An antibody against a Herbaspirillum monooxygenase, mutation by mutation

An arginine projects from one of the target's helices, with a tryptophan and a glutamine close by. Together with neighboring strands and loops, they form the site where an antibody Fv sits on an antibiotic biosynthesis monooxygenase from an unclassified Herbaspirillum. The structures here are models, and every effect on binding is a prediction drawn from them.

The target sequence: MQKILISYSTRPERADENADLIRDVFDELRKTAPEGLRYMALRAANGQFFHFLQAPEGVEPFAQSEAFASFQWDIRTRLLAPAQRLDVTVVGSYGMTDDDS

The starting antibody: VH: EVQLQESGPSLVKPSQTLSLTCSVTGDSVTNHFRSWIRKFPGNKLEYMGYISFFGVANYHPSLKSRISITRDTSKNQYYLQLNSVTTEDTATYYCASEGDGVWGAGTTVTVSS VL: DIVLTQSPATLSVTPGDSVSLSCRASQSVGNNLHWYQQKSHESPRLLIKYASTLESGIPSRFSGSGSGTDFTLSINSVETEDFGMYFCQQDFAFPETFGGGTKLEIK

Predicted starting complex, target first:
Amino acid sequence: MQKILISYSTRPERADENADLIRDVFDELRKTAPEGLRYMALRAANGQFFHFLQAPEGVEPFAQSEAFASFQWDIRTRLLAPAQRLDVTVVGSYGMTDDDS
Amino acid sequence: EVQLQESGPSLVKPSQTLSLTCSVTGDSVTNHFRSWIRKFPGNKLEYMGYISFFGVANYHPSLKSRISITRDTSKNQYYLQLNSVTTEDTATYYCASEGDGVWGAGTTVTVSS
Amino acid sequence: DIVLTQSPATLSVTPGDSVSLSCRASQSVGNNLHWYQQKSHESPRLLIKYASTLESGIPSRFSGSGSGTDFTLSINSVETEDFGMYFCQQDFAFPETFGGGTKLEIK
């Protein structure tokens, strides 16, 4: 399982639109229910967004996602600087993970 | 030190598929948006499309019906496929990284019968 | 598509001259405008990102200014290694587009 944290800040006037596009991704995921994907997207009050996702190694979980392609289409127009991607190791979790899915 | 290197055929016949590989060294292919850009004779540059660190590709609308950009994270490579080529596709093809501004040296592809 | 118009197409100068290269966008691109240098037989080299931020390792004689539709790359006291092609790129709207380039050549 690979674990990835992505962070970026949106232009303030584009933050609501960014959140709406992300919400559409999650609506699609509830219908497609891809195996092995765990994903949380967070919005901070200062316009910063975080995506934490966990997926099987070598799997491209959004390769066929129309909602993700739409979210991504013009993402650079919404950002203040390029997004950062980090591979991460979980140091601890409590009440956040549920492997019973 | 990050390096991108294009590889593939230098000559492709009309109506065939152009396939190119970009090998990434010094960085994971997943760490940046990875793009394909081509320079036509006469020095006009065209951004063809990209694959994001999410693994999702977006394409120039004029190419959308015949282009594919994919990657293989285990080989640290990403790929261009351009179907149904014509002589108008003769160009130097570059792979490039968004954000850090790193480009490959380019590979010249001629489409000729 | 957002069209970037660069002027002049060719700029002939003597080393030591200071020059300005223009890039005009057909619509506002905010600060999502970047400048590249490409010398013969070399990869393009990023000089300026986000209109005015100098890329690490680029000499301080290079600077960028502007926002919206009108952008300028300035070279203070041109050196012999600066001759080559310069082009602007926008990534405000997909598809990204490039200017036609300005050739900086020795007089």

Heavy and light chain residues carry the prefixes H: and L:, while target residues have none. Numbering is sequential along each chain. Each design is made from, and compared with, the incumbent, meaning the best design so far.

1. H:Asn31 hydrogen-bonds to Arg85 on a target strand. Would mutating asparagine 31 to histidine make predicted binding weaker or stronger? Probably neither; the prediction is roughly equal. The histidine lies against Arg85 and hydrogen-bonds to Asp87, while L:Tyr50 picks up Ala81. One polar contact seems to substitute for another, and the starting design remains the incumbent.

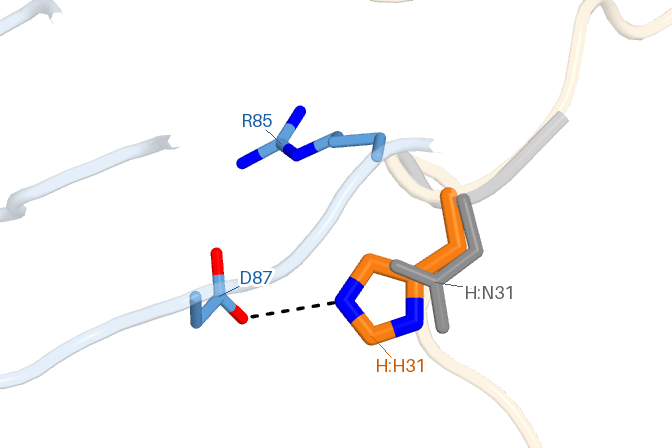
H:Asn31 to histidine beside Arg85 and Asp87, with the old side chain gray, the new one orange and target residues blue. The close-ups each come from a single predicted structure, whose polar contacts are dashed; the text counts only contacts that most of the models share.

2. L:Phe92 rests against Thr77 in the helix. Which way does binding move when phenylalanine 92 goes to valine? No real change is predicted, and the mutation is set aside. Valine only grazes Thr77, and L:Asp91 loses touch with Arg76, which suggests neither contact carries much weight.

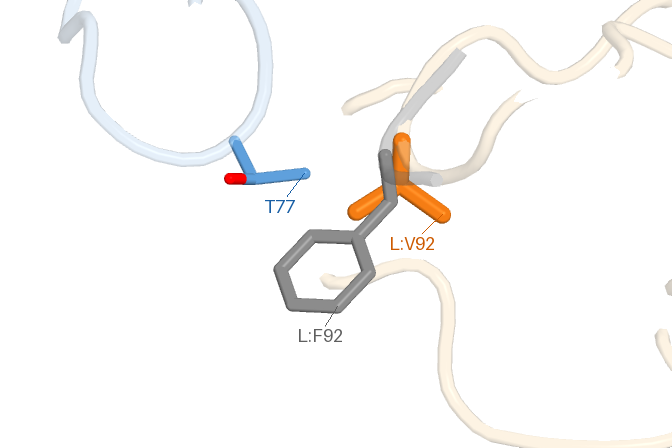
L:Phe92 to valine, next to Thr77.

3. L:Glu96 forms a salt bridge with the helix's arginine, Arg76. Is shortening glutamate 96 to aspartate bad news? It is neutral news in the model, so the glutamate stays. The bridge survives and H:Tyr47 and H:Glu98 join in around Arg76, but H:Thr30 and H:Val56 lose backbone hydrogen bonds. Gains and losses may cancel.

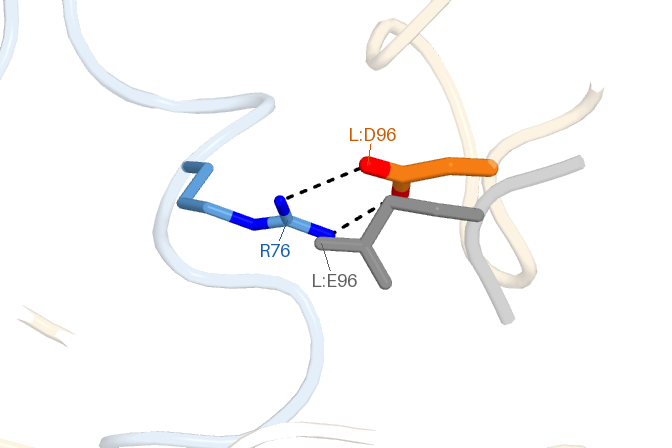
L:Glu96 to aspartate, with Arg76.

4. L:Tyr50 leans on Pro82 in a target loop. Would tyrosine 50 to tryptophan help or hurt? Neither, the prediction says, and the incumbent holds. The larger ring contacts Ala81 instead, and H:Glu98 meets Arg76. Apparently either aromatic can cover this patch.

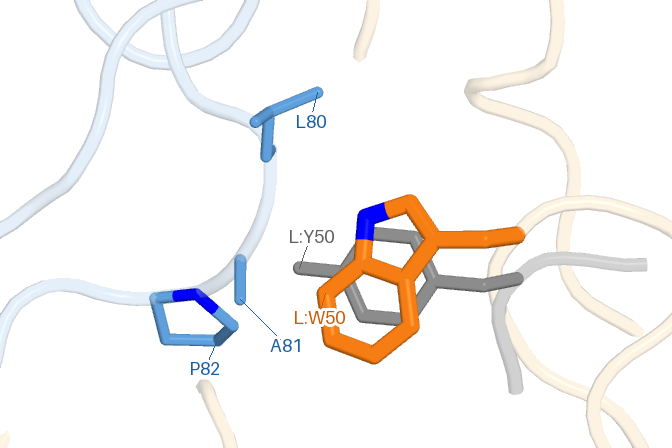
L:Tyr50 to tryptophan, near Leu80, Ala81 and Pro82.

5. H:Ser52 hydrogen-bonds to Gln72, and L:Phe94 sits against Trp73. Are serine 52 to glutamine and phenylalanine 94 to methionine expected to make a weaker binder? Not weaker, just equivalent by prediction, and neither is kept. Methionine still covers Trp73. The glutamine touches Gln72 without the hydrogen bond, and H:Val56 lets go of Gln72 too. New contacts with Arg76 and Ile4 may compensate.

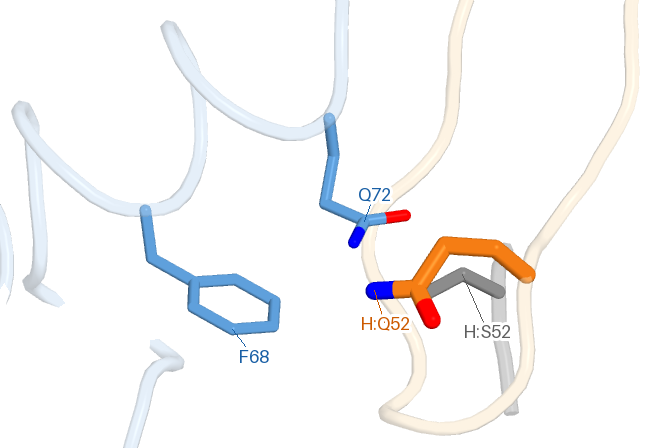
H:Ser52 to glutamine, with Phe68 and Gln72.

6. H:Phe33, in the first heavy chain binding loop, lies against Arg76. Is the phenylalanine 33 to aspartate variant predicted to bind more weakly or more strongly? More strongly, the prediction says, and this design becomes the incumbent. The aspartate forms a salt bridge with Arg76, although L:Asp91 loses its contact there. An arginine can pair with several acids, and opposite charge probably suits it better than a ring does.

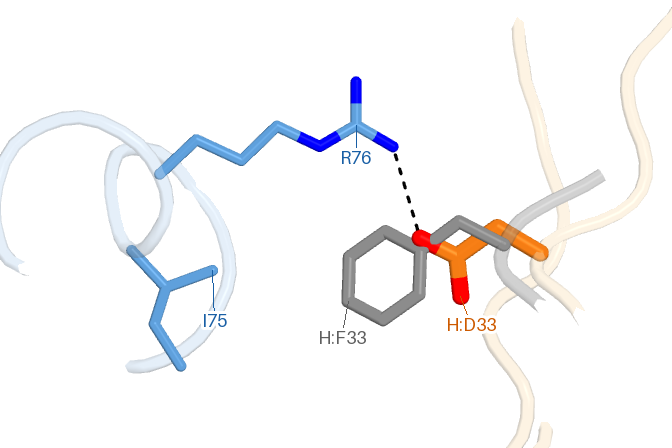
H:Phe33 to aspartate, beside Ile75 and Arg76.

7. H:Phe53 nestles against the strand residues Ile6, Ala83 and Arg85. In which direction does phenylalanine 53 to tyrosine move binding? Downward: predicted binding deteriorates, so phenylalanine stays. Tyrosine keeps the same partners, and H:Tyr50 and H:Ser52 even gain contacts with Gln72. The contacts don't explain the drop, though placing a hydroxyl on a largely nonpolar patch could be costly.

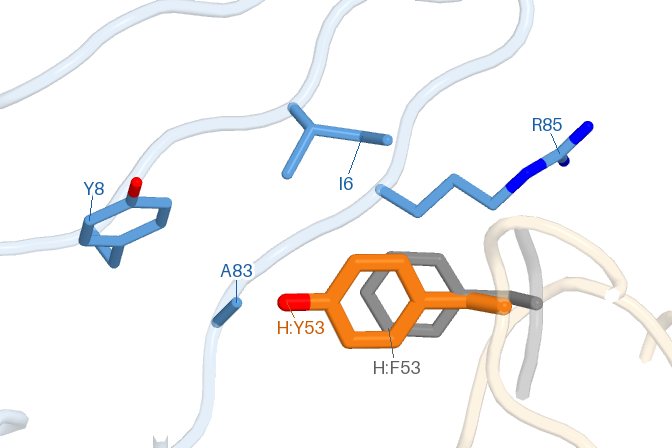
H:Phe53 to tyrosine, among Ile6, Tyr8, Ala83 and Arg85.

8. H:Thr30 hydrogen-bonds to Arg85 through both backbone and side chain, while L:Phe94 covers Trp73. Do threonine 30 to serine and phenylalanine 94 to arginine spell trouble? No, the predicted effect is neutral, and the incumbent stands. Serine preserves the hydrogen bonds, and arginine lies against Trp73. The likely essentials are a hydroxyl at the first position and enough reach at the second.

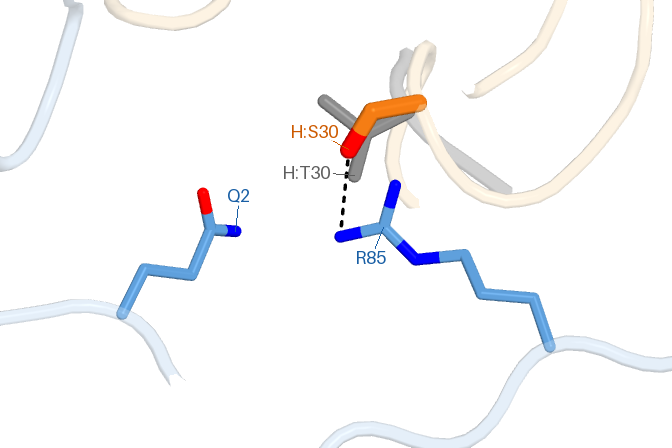
H:Thr30 to serine, with Gln2 and Arg85.

9. H:Phe54 reaches into a hydrophobic pocket lined by Ile6, Leu53 and Phe68, while L:Ala93 has no steady partner. Would phenylalanine 54 to tryptophan, together with alanine 93 to phenylalanine, help or hurt? Help, according to the model, and both enter the incumbent. Tryptophan adds His51 and Phe62 to the old contacts, and the new phenylalanine meets Thr77. H:Asn58 gains a hydrogen bond to the Ala69 backbone and H:Pro61 reaches Trp73, while H:Phe53 replaces H:Asn31 in hydrogen-bonding to Arg85. Burying more nonpolar surface is a plausible cause, but the credit cannot be divided between the mutations.

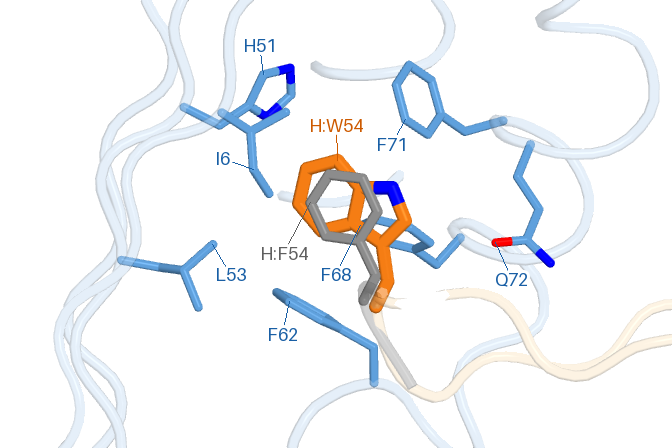
H:Phe54 to tryptophan, surrounded by Ile6, His51, Leu53, Phe62, Phe68, Phe71 and Gln72.

10. H:Ala57 just brushes Ala69 and Gln72, and L:Phe92 now touches Arg76 as well as Thr77. Might alanine 57 to glycine and phenylalanine 92 to isoleucine weaken the binder? They are predicted to leave it equivalent, and neither is adopted. Glycine still skims Gln72, and isoleucine keeps both partners. H:Trp54 gains Phe71, while H:Pro61 loses Trp73. As with valine earlier, the ring at light chain position 92 looks dispensable.

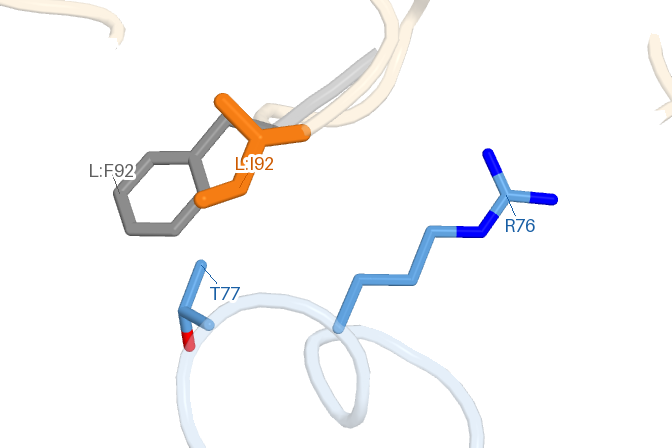
L:Phe92 to isoleucine, against Arg76 and Thr77.

11. H:Ser52 still hydrogen-bonds to Gln72, and L:Glu96 still pairs with Arg76. Would serine 52 to threonine plus glutamate 96 to aspartate make predicted binding weaker or stronger? Far weaker, according to the model, so both are dropped. Each keeps its interaction, and threonine also presses on Gln72, but H:Asn58 loses contacts with Ala69 and Gln72, and H:Pro61 leaves Trp73. Glutamine was tolerated at position 52, so threonine's branching is a likelier problem than its size. The aspartate was neutral alone, but that was before H:Asp33 shared the arginine, so the blame remains uncertain.

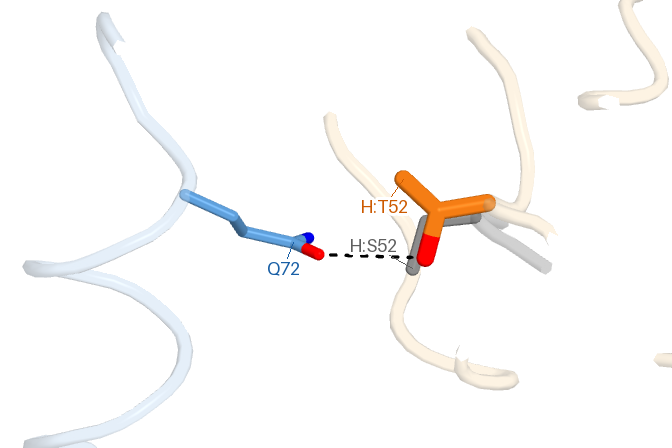
H:Ser52 to threonine, beside Gln72.

12. L:Asp91 now hydrogen-bonds to Arg76 through its backbone. Which way does aspartate 91 to tryptophan shift binding? No directional change is predicted, and the incumbent is unchanged. The backbone bond persists and the ring settles against Arg76, while H:Asn58 loses its bond to Ala69. Unlike the bridging acids, this aspartate seems to contribute little through its charge.

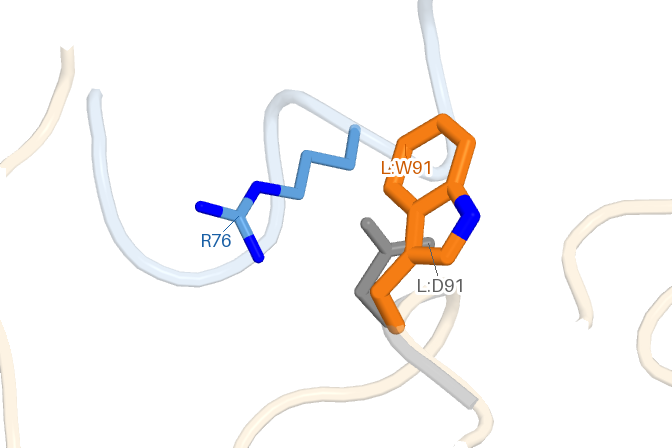
L:Asp91 to tryptophan, with Arg76.

13. H:Tyr59, in the second heavy chain binding loop, makes only glancing contact with Trp73. Is tyrosine 59 to threonine bad news? No, good news: predicted binding rises, and this is the new incumbent. Threonine hardly touches Trp73 either. However, H:Asn58 moves its hydrogen bond from the backbone of Ala69 to that of Trp73, H:Tyr50 meets Arg76, and L:Asp91 loses its bond. The benefit is probably indirect, perhaps through how the loop sits.

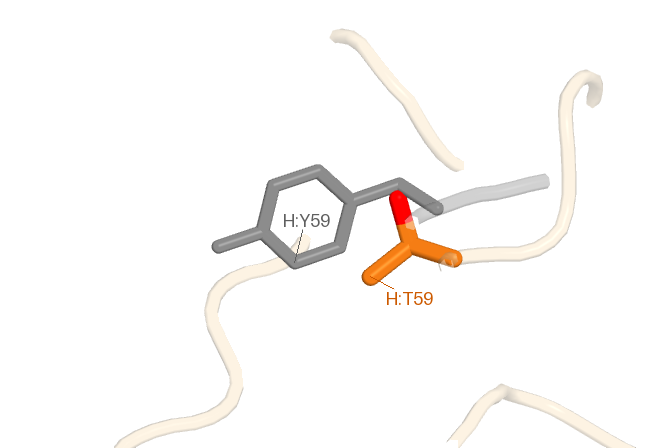
H:Tyr59 to threonine, with no target residue close enough to draw.

14. H:Asn58 lies against Trp73 and hydrogen-bonds to its backbone and to Gln72. Would asparagine 58 to tyrosine help or hurt? Hurt, and badly, in the prediction, so asparagine stays. Tyrosine spreads over Ala69, Gln72 and Trp73 and bonds to the helix backbone, but the hydrogen bond to Gln72 is gone. H:Val56 also loses Gln72, and H:Tyr50 loses Arg76. The bulky ring likely gains its contacts by displacing more useful ones.

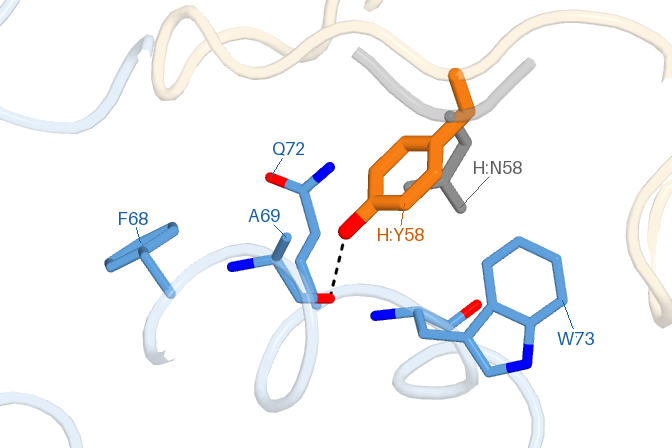
H:Asn58 to tyrosine, along Phe68, Ala69, Gln72 and Trp73.

15. H:Phe53 covers Ile6, Ala83 and Arg85, and H:Trp54 fills the adjacent pocket. Are phenylalanine 53 to glutamate and tryptophan 54 to phenylalanine expected to make a weaker binder? Yes, a weaker one is predicted, and neither is kept. Glutamate touches only Arg85, without forming a salt bridge, and the smaller ring at position 54 gives up His51. Lost nonpolar packing is the likely cause, though either mutation could be responsible.

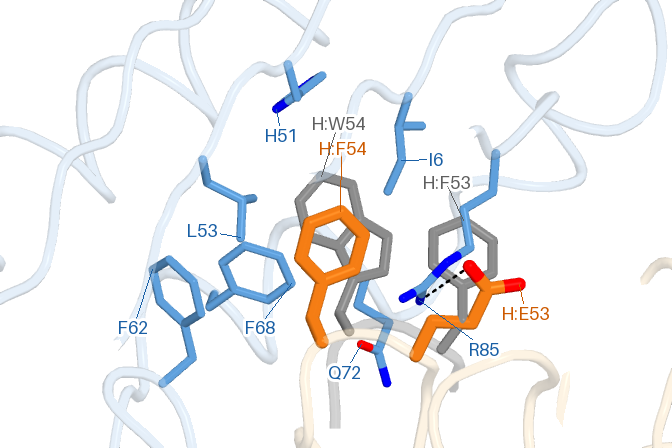
H:Phe53 to glutamate and H:Trp54 to phenylalanine, with Ile6, His51, Leu53, Phe62, Phe68, Gln72 and Arg85.

The best design overall is design 13, carrying H:Asp33, H:Trp54, H:Thr59 and L:Phe93. It is predicted to bind far better than the start, with a confidently modeled interface.

Its sequence: VH: EVQLQESGPSLVKPSQTLSLTCSVTGDSVTNHDRSWIRKFPGNKLEYMGYISFWGVANTHPSLKSRISITRDTSKNQYYLQLNSVTTEDTATYYCASEGDGVWGAGTTVTVSS VL: DIVLTQSPATLSVTPGDSVSLSCRASQSVGNNLHWYQQKSHESPRLLIKYASTLESGIPSRFSGSGSGTDFTLSINSVETEDFGMYFCQQDFFFPETFGGGTKLEIK

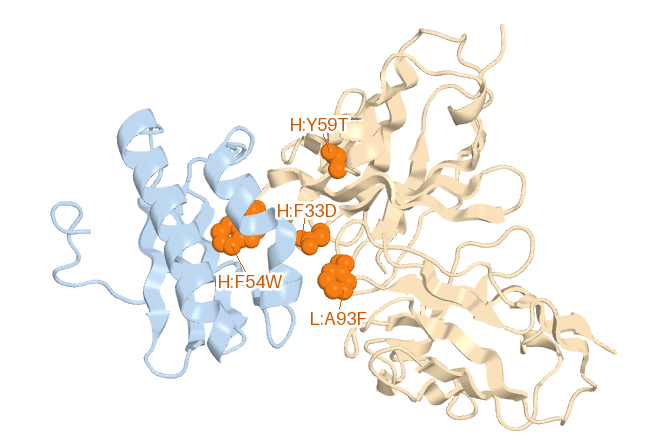
The final complex, with the target pale blue, the antibody pale orange and the side chains that differ from the start as orange spheres.

So what does this target want? The predictions favor acids around Arg76, supplied by H:Asp33 and L:Glu96, with H:Arg71 making another salt bridge to Glu60. They favor aromatic rings on the hydrophobic surface: H:Phe53 over Ile6 and Ala83, and H:Trp54 in the pocket, whose gain came jointly with L:Phe93 on Thr77. Along Gln72 and Trp73, they favor the compact hydrogen bonders H:Ser52 and H:Asn58, supported by the packing of H:Val56 and with threonine rather than tyrosine at heavy chain position 59.

Light chain positions 50, 91, 92 and 94 and heavy chain positions 30 and 31 appear tolerant, with no predicted gain from the mutations tried. The things to avoid are a more polar side chain in place of H:Phe53, a bulky ring in place of H:Asn58, and the combination of H:Thr52 with L:Asp96.